The target is a YdeI/OmpD-associated family protein from Bacteroidota.

Target sequence: MIKTENFDRVEIASIEELHSWLLKNHEQAESIWLVTYKKNQPEKYVSRWDVLDELICFGWIDGIRRKLDDQRTMQLISKRKVEHWAKTYKERAKKLINEGRMHDSGMASIERSKSSGL

Starting binder: QSLAEEVVDILFYLIDQNDKEAVVYFFNLVRAVAKKNPSLFPFDDDDDDDDDDSAKRLINFLRYLMLDFLSQ

Co-folded model of the target and the binder:
């Protein structure tokens, strides 16, 4: 029986660590808990918006959040397998394209969406 | 464990049972409840980044999980 509590955890202390993880792992099918540090750990803090932008760059989505402890929180993240796009994702994807940040896997996800009319 | 987490666990359970009709029914039920009661699904995290759109984020995530399952 699949339960979210049993998903693997991946801890990052900077946005560069998330980028490196996605470079290696963006094709995996399994969801994971992305563990990040809260604002009370300012040297390790990563904002949800920076996380969202990295996910979009690699064709991934964000999900539910859960407290881990007083210093850390975690967010379920998953590979985007379907072409449906919410408005927020579309707006940020356009910005990321203009900035030259999109990975080929993120561009492929966008191209599938345009071709399907979703 | 929060209600949002329990809802995601239930959806995974129904997907594991390969019950497409139940998955669609459950998603539509949760979506209808969340539309009428958006504060019912707070995430269990105490980070106060002022994002109070948890019901919308939950439904968006459930939709992606459901559509991925139905596309198989």
């Amino acid at each position: 029986m699949i339960k979210t509590e049993n998903f693997d955890r991946v801890e990052i202390a900077s946005i560069e660590e998330l980028h490196s993880w996605l470079l290696k792992n963006h094709e995996q099918a399994e969801s994971i808990w992305l563990v990040t540090y809260k604002k009370n750990q300012p040297e390790k803090y990563v904002s949800r918006w920076d996380v969202l932008d990295e996910l979009i760059c690699f064709g991934w989505i964000d999900g539910i959040r859960r407290k881990l402890d007083d210093q850390r929180t975690m967010q379920l993240i998953s590979k985007r397998k379907v072409e449906h796009w919410a408005k927020t994702y579309k707006e940020r994807a356009k910005k990321l394209i203009n900035e030259g940040r999109m990975h080929d896997s993120g561009m492929a996800s966008i191209e599938r969406s345009k071709s399907s009319g979703l | 464990q929060s209600l949002a987490e329990e809802v995601v666990d239930i959806l995974f359970y129904l997907i594991d049972q390969n019950d497409k009709e139940a998955v669609v029914y459950f998603f539509n039920l949760v979506r209808a409840v969340a539309k009428k009661n958006p504060s019912l699904f707070p995430f269990d995290d105490d980070d106060d980044d002022d994002d109070d759109d948890s019901a919308k984020r939950l439904i968006n995530f459930l939709r992606y999980l459901m559509l991925d399952f139905l596309s198989q």

All structures and outcomes here are computed predictions, untested by experiment.

Computationally, the binder carrying p.Phe43Tyr + p.Asp49Glu + p.Leu67Gln binds comparably to the running best, the starting sequence. In the binder's loop, Tyr43 trades packing on target Ile64 for a hydrogen bond to target Thr73, while Glu49 loses the salt bridge to target Lys39. Binder Gln67 still rests on target Val82. Gains and losses may cancel, and nothing is carried forward.

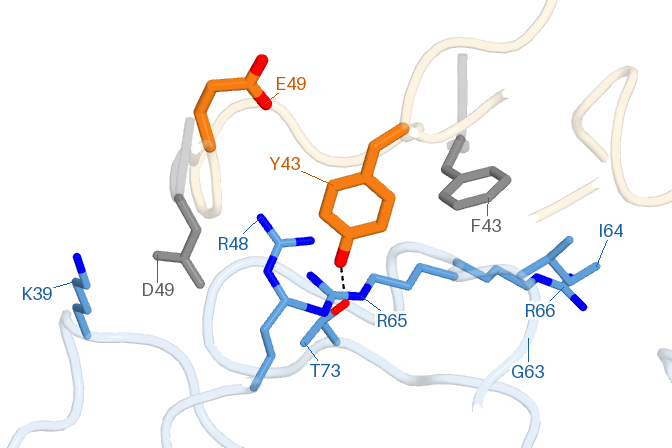
p.Phe43Tyr + p.Asp49Glu near target Lys39, Ile64 and Thr73, with old side chains gray, new ones orange and target residues blue. Here and below, any dashes link polar atoms that lie close in one sampled model; some don't hold up in repeat predictions, and the text doesn't count them.

When it comes to p.Leu58Asp, predicted binding gets worse. Leu58, in the binder's third helix, only grazes target Ile64, and the variant cannot be placed reliably. A charge may be costly beside that hydrophobic side chain, or may disturb the binder's fold.

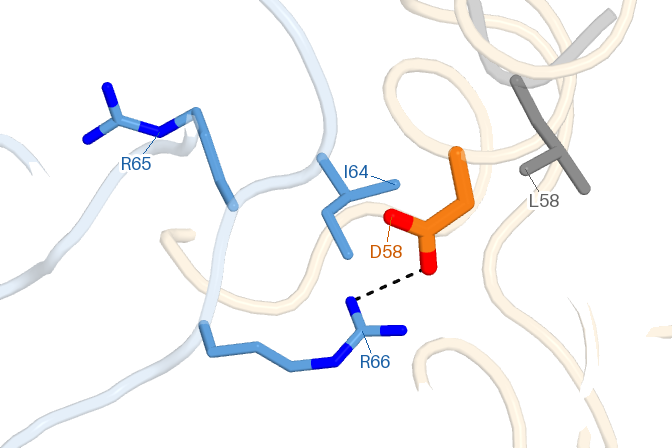
p.Leu58Asp near target Ile64, Arg65 and Arg66.

Here's the takeaway for p.Asp44Trp + p.Asp51Trp + p.Asp68Tyr: modelled binding deteriorates. Binder Asp44 and Asp51 lie at the edge of basic target residues, and Asp68 forms a salt bridge with target Lys81. Replacing acids with bulky rings plausibly weakens electrostatic attraction, but the new complex is too uncertain to interpret.

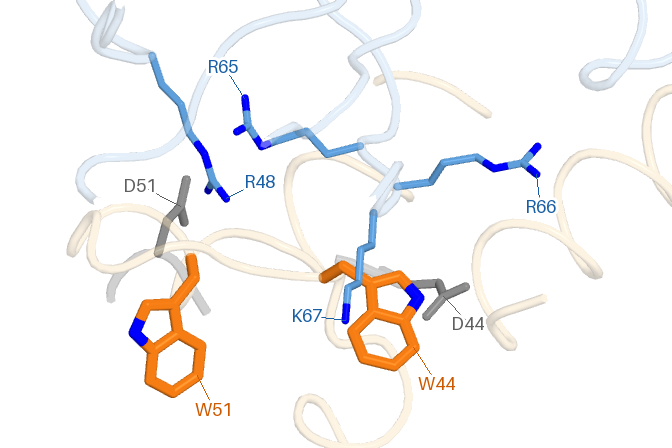
p.Asp44Trp + p.Asp51Trp near target Arg48, Arg65 and Lys67.

With p.Asp51Trp + p.Phe61Leu + p.Leu67Ala, expected binding goes down. The binder's third helix gives up the ring lying on target Ile61, Gly63 and Leu76, and shortens the side chain on target Val82. Lost packing is a possible cause, though no dependable arrangement emerges and no substitution is isolated.

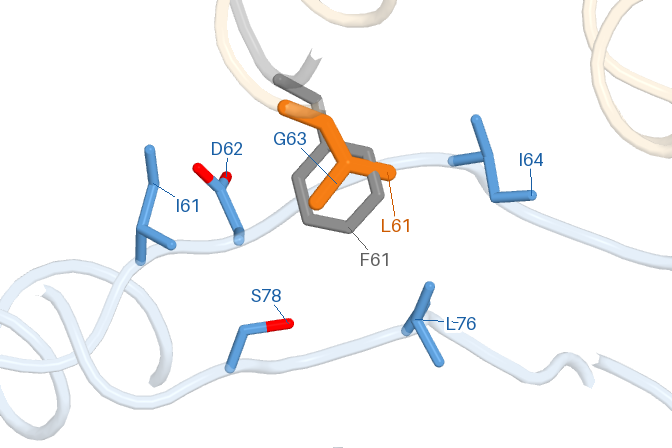
p.Phe61Leu near target Ile61, Gly63 and Leu76.

Computationally, the binder carrying p.Arg57Tyr binds about as well as the running best. Arg57, in the binder's third helix, pairs with target Asp62 but also sits near positively charged target Arg65. Tyrosine only brushes target Arg48, so removing attraction and repulsion together may balance out.

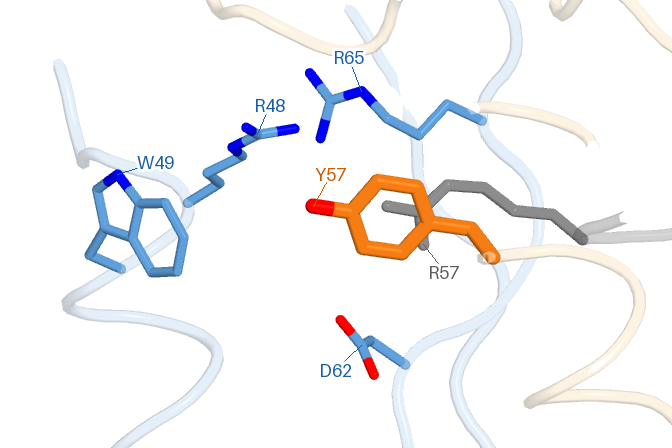
p.Arg57Tyr near target Arg48, Asp62 and Arg65.

As for p.Asp51Glu, predicted binding stays where it was. The binder's loop aspartate hardly reaches target Arg48, and glutamate finds no lasting partner. Keeping the charge at such a peripheral position seems to change little.

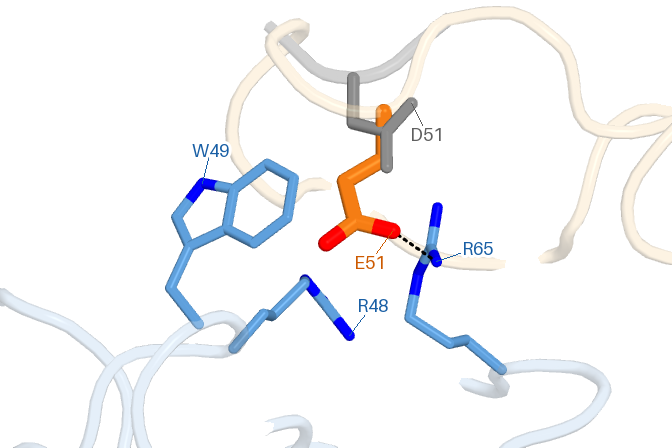
p.Asp51Glu near target Arg48 and Arg65.

The takeaway for p.Phe61Met is that modelled binding holds steady. Binder Met61 keeps the ring's contacts with target Gly63 and Leu76, exchanging target Ile61 for Ile64. A long, flexible hydrophobic chain can apparently cover this strand surface adequately. The starting sequence remains the running best.

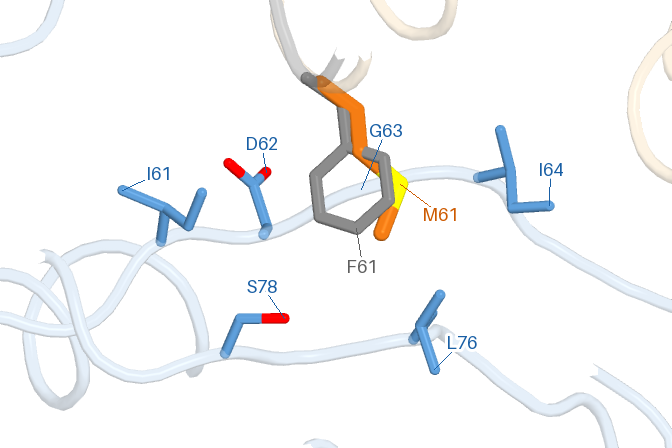
p.Phe61Met near target Ile61, Gly63, Ile64 and Leu76.

What happens to predicted binding with p.Phe43Asp is that it goes up. The binder's loop loses packing on target Ile64 but now sets an acid against target Arg65, which probably suits this basic region. Elsewhere, binder Asp45 gains a salt bridge to target Lys38, and binder Arg57 trades its pairing with target Asp62 for a hydrogen bond to target Gly63's backbone. This design becomes the running best.

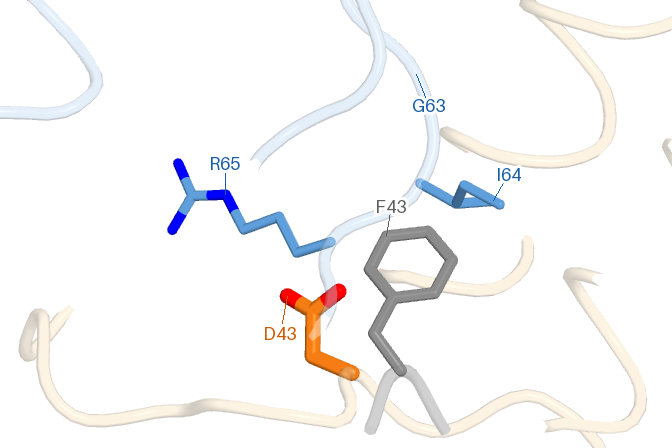
p.Phe43Asp near target Gly63, Ile64 and Arg65.

Computationally, the binder carrying p.Asp45Tyr binds comparably to the running best. Its tyrosine leans on target Arg65, abandoning the salt bridge to target Lys38 and the hydrogen bond to target Thr73. Neighboring binder Asp44 takes over both, suggesting that the loop's acids can substitute for one another.

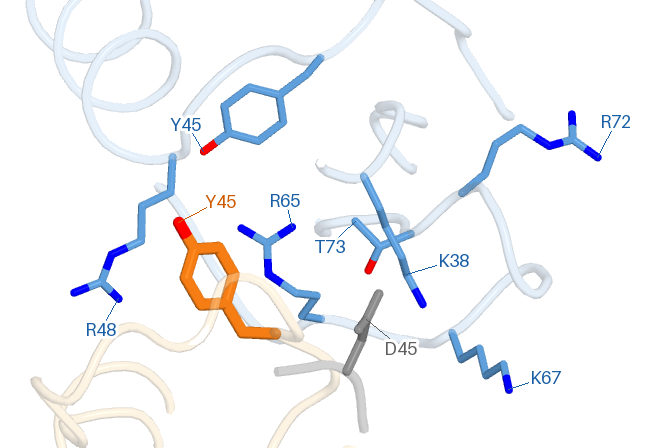
p.Asp45Tyr near target Lys38, Arg65 and Thr73.

Now, when it comes to p.Tyr64Asp, predicted binding gets better. On the binder's third helix, tyrosine hydrogen-bonds to target Arg80 and the backbone of target His84 and Ala86. Aspartate instead bonds to the backbone of target Lys81 and Val82, while still touching target Ile61 and Arg80. A short carboxylate is a good acceptor for backbone NH groups, which may explain its fit to this basic loop. The running best now carries Asp43 and Asp64.

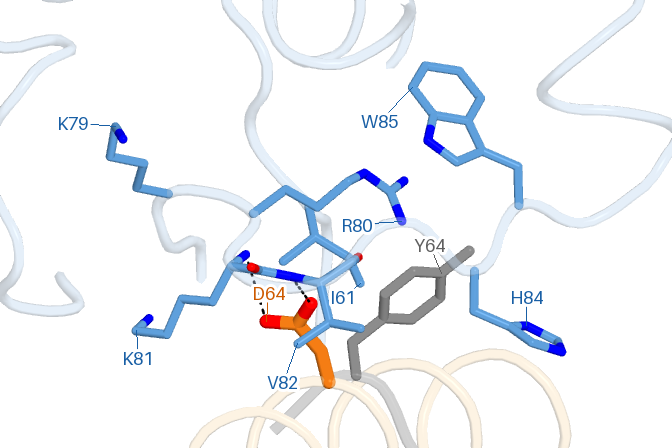
p.Tyr64Asp near target Ile61, Arg80, Lys81 and Val82.

Here's the takeaway for p.Asp53Glu: modelled binding deteriorates. Neither side chain at this binder loop position holds onto the target, so direct contacts offer no explanation. The loop may rearrange, since binder Asp48 loses its salt bridge to target Lys39, and binder Asp52 loses those to target Arg48 and Arg65.

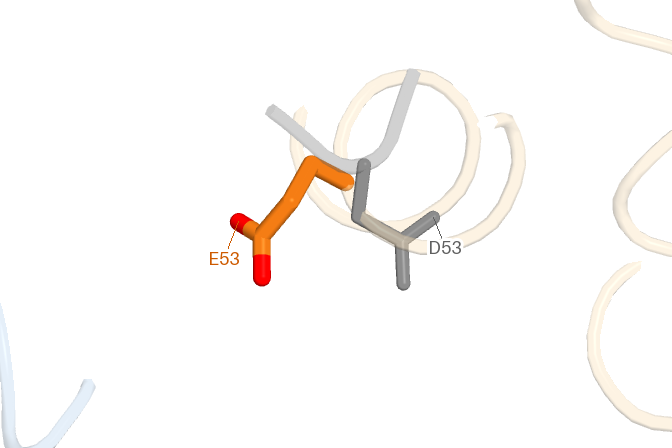
p.Asp53Glu, with no target residue near enough to draw.

With p.Phe61Leu alone, expected binding goes down sharply. Binder Phe61 now lies across target Ile61, Gly63, Leu76 and Ser78, whereas leucine only skims the last two. Since methionine was tolerated earlier, the likely problem is leucine's shorter reach and branched shape, more than the missing ring.

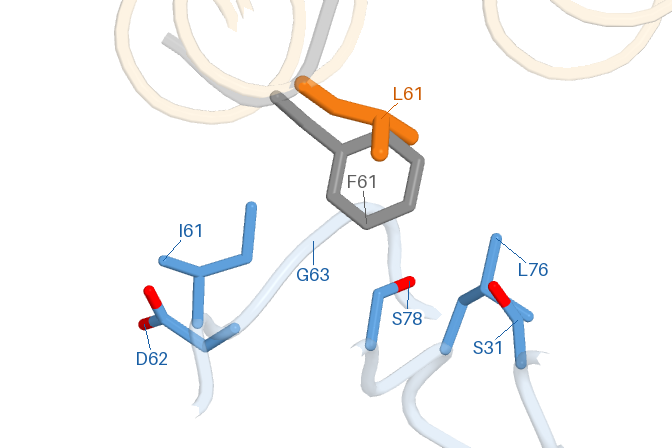
p.Phe61Leu near target Ile61, Gly63, Leu76 and Ser78.

Computationally, the binder carrying p.Asp16Glu + p.Phe61Trp + p.Asp68Ala compares favorably with the running best. In the binder's first helix, Asp16 has no steady partner, but the longer glutamate reaches target Met1 and Ile2 and hydrogen-bonds to the latter's backbone. Binder Trp61 leaves target Ile61, still covers target Gly63, Leu76 and Ser78, and adds a hydrogen bond to that serine. Binder Ala68 keeps touching target Lys81. The credit cannot be divided, and all three join the running best.

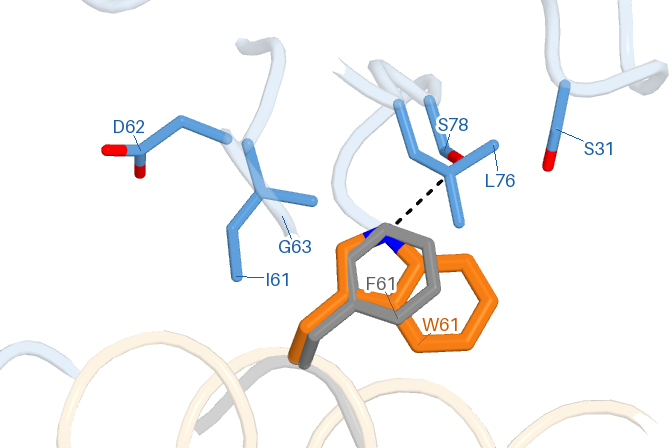
p.Phe61Trp near target Gly63, Leu76 and Ser78.

When it comes to p.Asp45Glu, predicted binding stays where it was. Binder Asp45 now forms a salt bridge with target Arg48, which glutamate gives up for a glancing contact with target Arg65. Other loop acids also engage that Arg48, perhaps making this pairing dispensable.

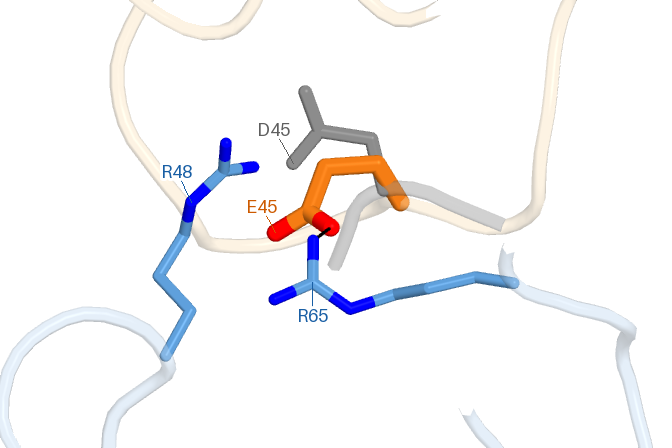
p.Asp45Glu near target Arg48 and Arg65.

The takeaway for p.Asp50Glu is that modelled binding holds steady. The binder's loop loses salt bridges to target Arg48 from positions 50 and 45, and the glutamate has no persistent partner. Overall negative charge, which is unchanged, may matter more here than these particular pairs.

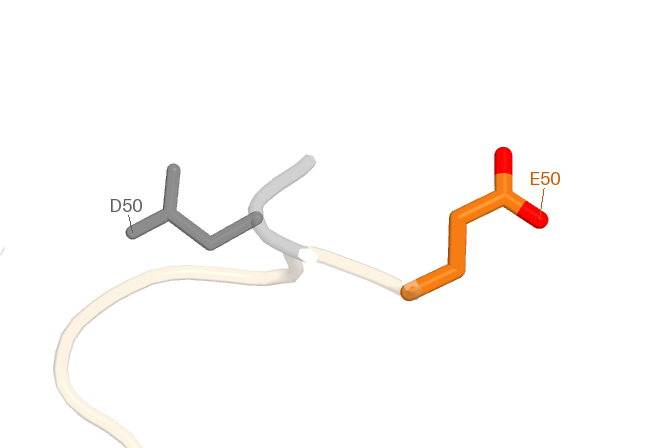
p.Asp50Glu, with the old binder laid onto the new pose and no target residue near enough to draw.

With p.Phe12Tyr + p.Asp45Glu + p.Leu65Glu, expected binding stays put. Binder Tyr12 keeps packing on target Ile2 and Phe7 and adds target Thr4, while binder Glu45 swaps target Arg48 for a backbone hydrogen bond with target Arg65. Binder Glu65 adds a salt bridge to leucine's packing on target Lys81, but binder Asp64 loses its own, so the pairing may simply have moved.

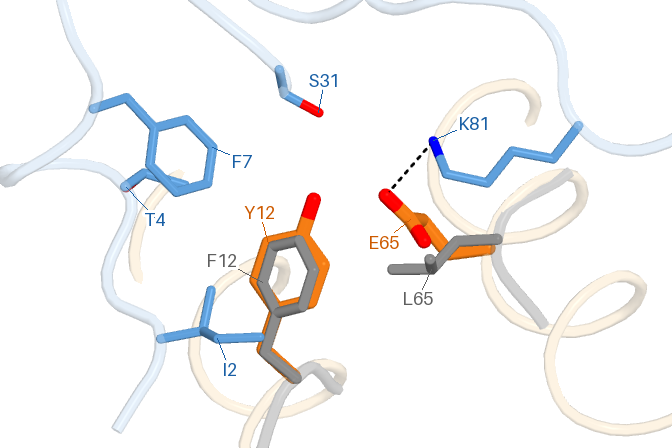
p.Phe12Tyr + p.Leu65Glu near target Ile2, Thr4, Phe7 and Lys81.

Computationally, the binder carrying p.Arg57Thr compares unfavorably with the running best. Threonine still touches target Asp62 and Gly63 and removes a repulsion with target Arg48, but loses the hydrogen bond to target Gly63's backbone. That bond may matter, although tyrosine was tolerated in an earlier design that lacked it. Threonine's small size or weaker helix preference could also contribute.

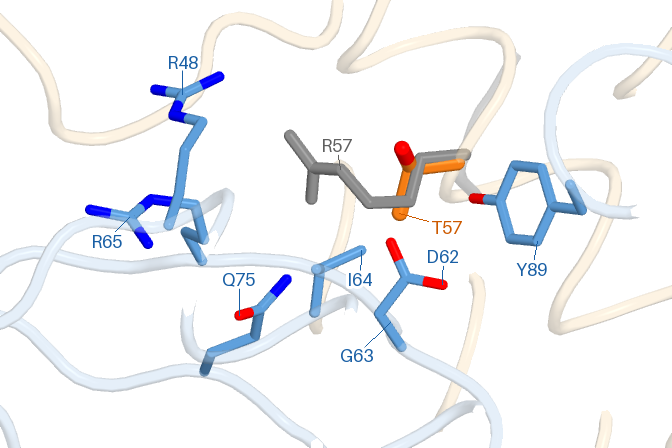
p.Arg57Thr near target Arg48, Asp62 and Gly63.

The best design overall carries p.Asp16Glu + p.Phe43Asp + p.Phe61Trp + p.Tyr64Asp + p.Asp68Ala. It is predicted to bind far better than the starting binder, with a confidently modelled interface.

Final binder: QSLAEEVVDILFYLIEQNDKEAVVYFFNLVRAVAKKNPSLFPDDDDDDDDDDDSAKRLINWLRDLMLAFLSQ

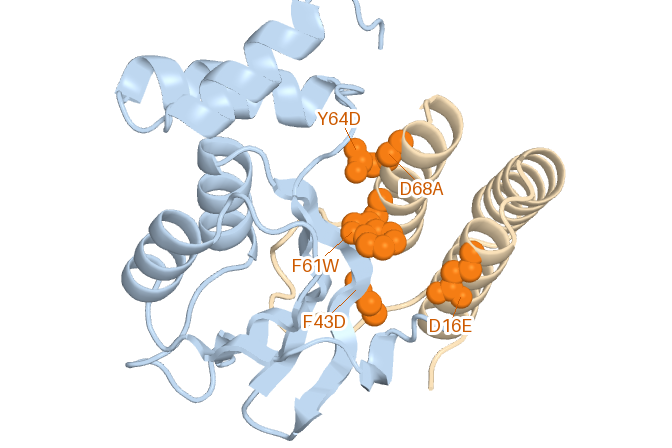
The final complex, with the target pale blue, the binder pale orange and side chains that differ from the start as orange spheres.

Against this target, the predictions favor an acidic loop flanked by closely packed helices. In the binder's first helix, Phe12 and Glu16 meet the target's N-terminal residues, while the unvaried Glu5 and Asp9 pair with target Arg66 and Thr4. The binder's loop is favored with aspartate at position 43, beside target Arg65, and with acids facing target Lys38, Lys39 and Arg48. Its position 45 is forgiving, but even a conservative change at 53 can cost predicted binding.

In the binder's third helix, the models favor a large or long hydrophobic side chain at 61, over target Gly63 and Leu76, and aspartate at 64, against the backbone of target Lys81 and Val82. They support keeping binder Arg57 and Leu58. The choices to avoid in the binder are leucine at 61, aspartate at 58, threonine at 57 and, less certainly, replacing several acids with bulky aromatics at once.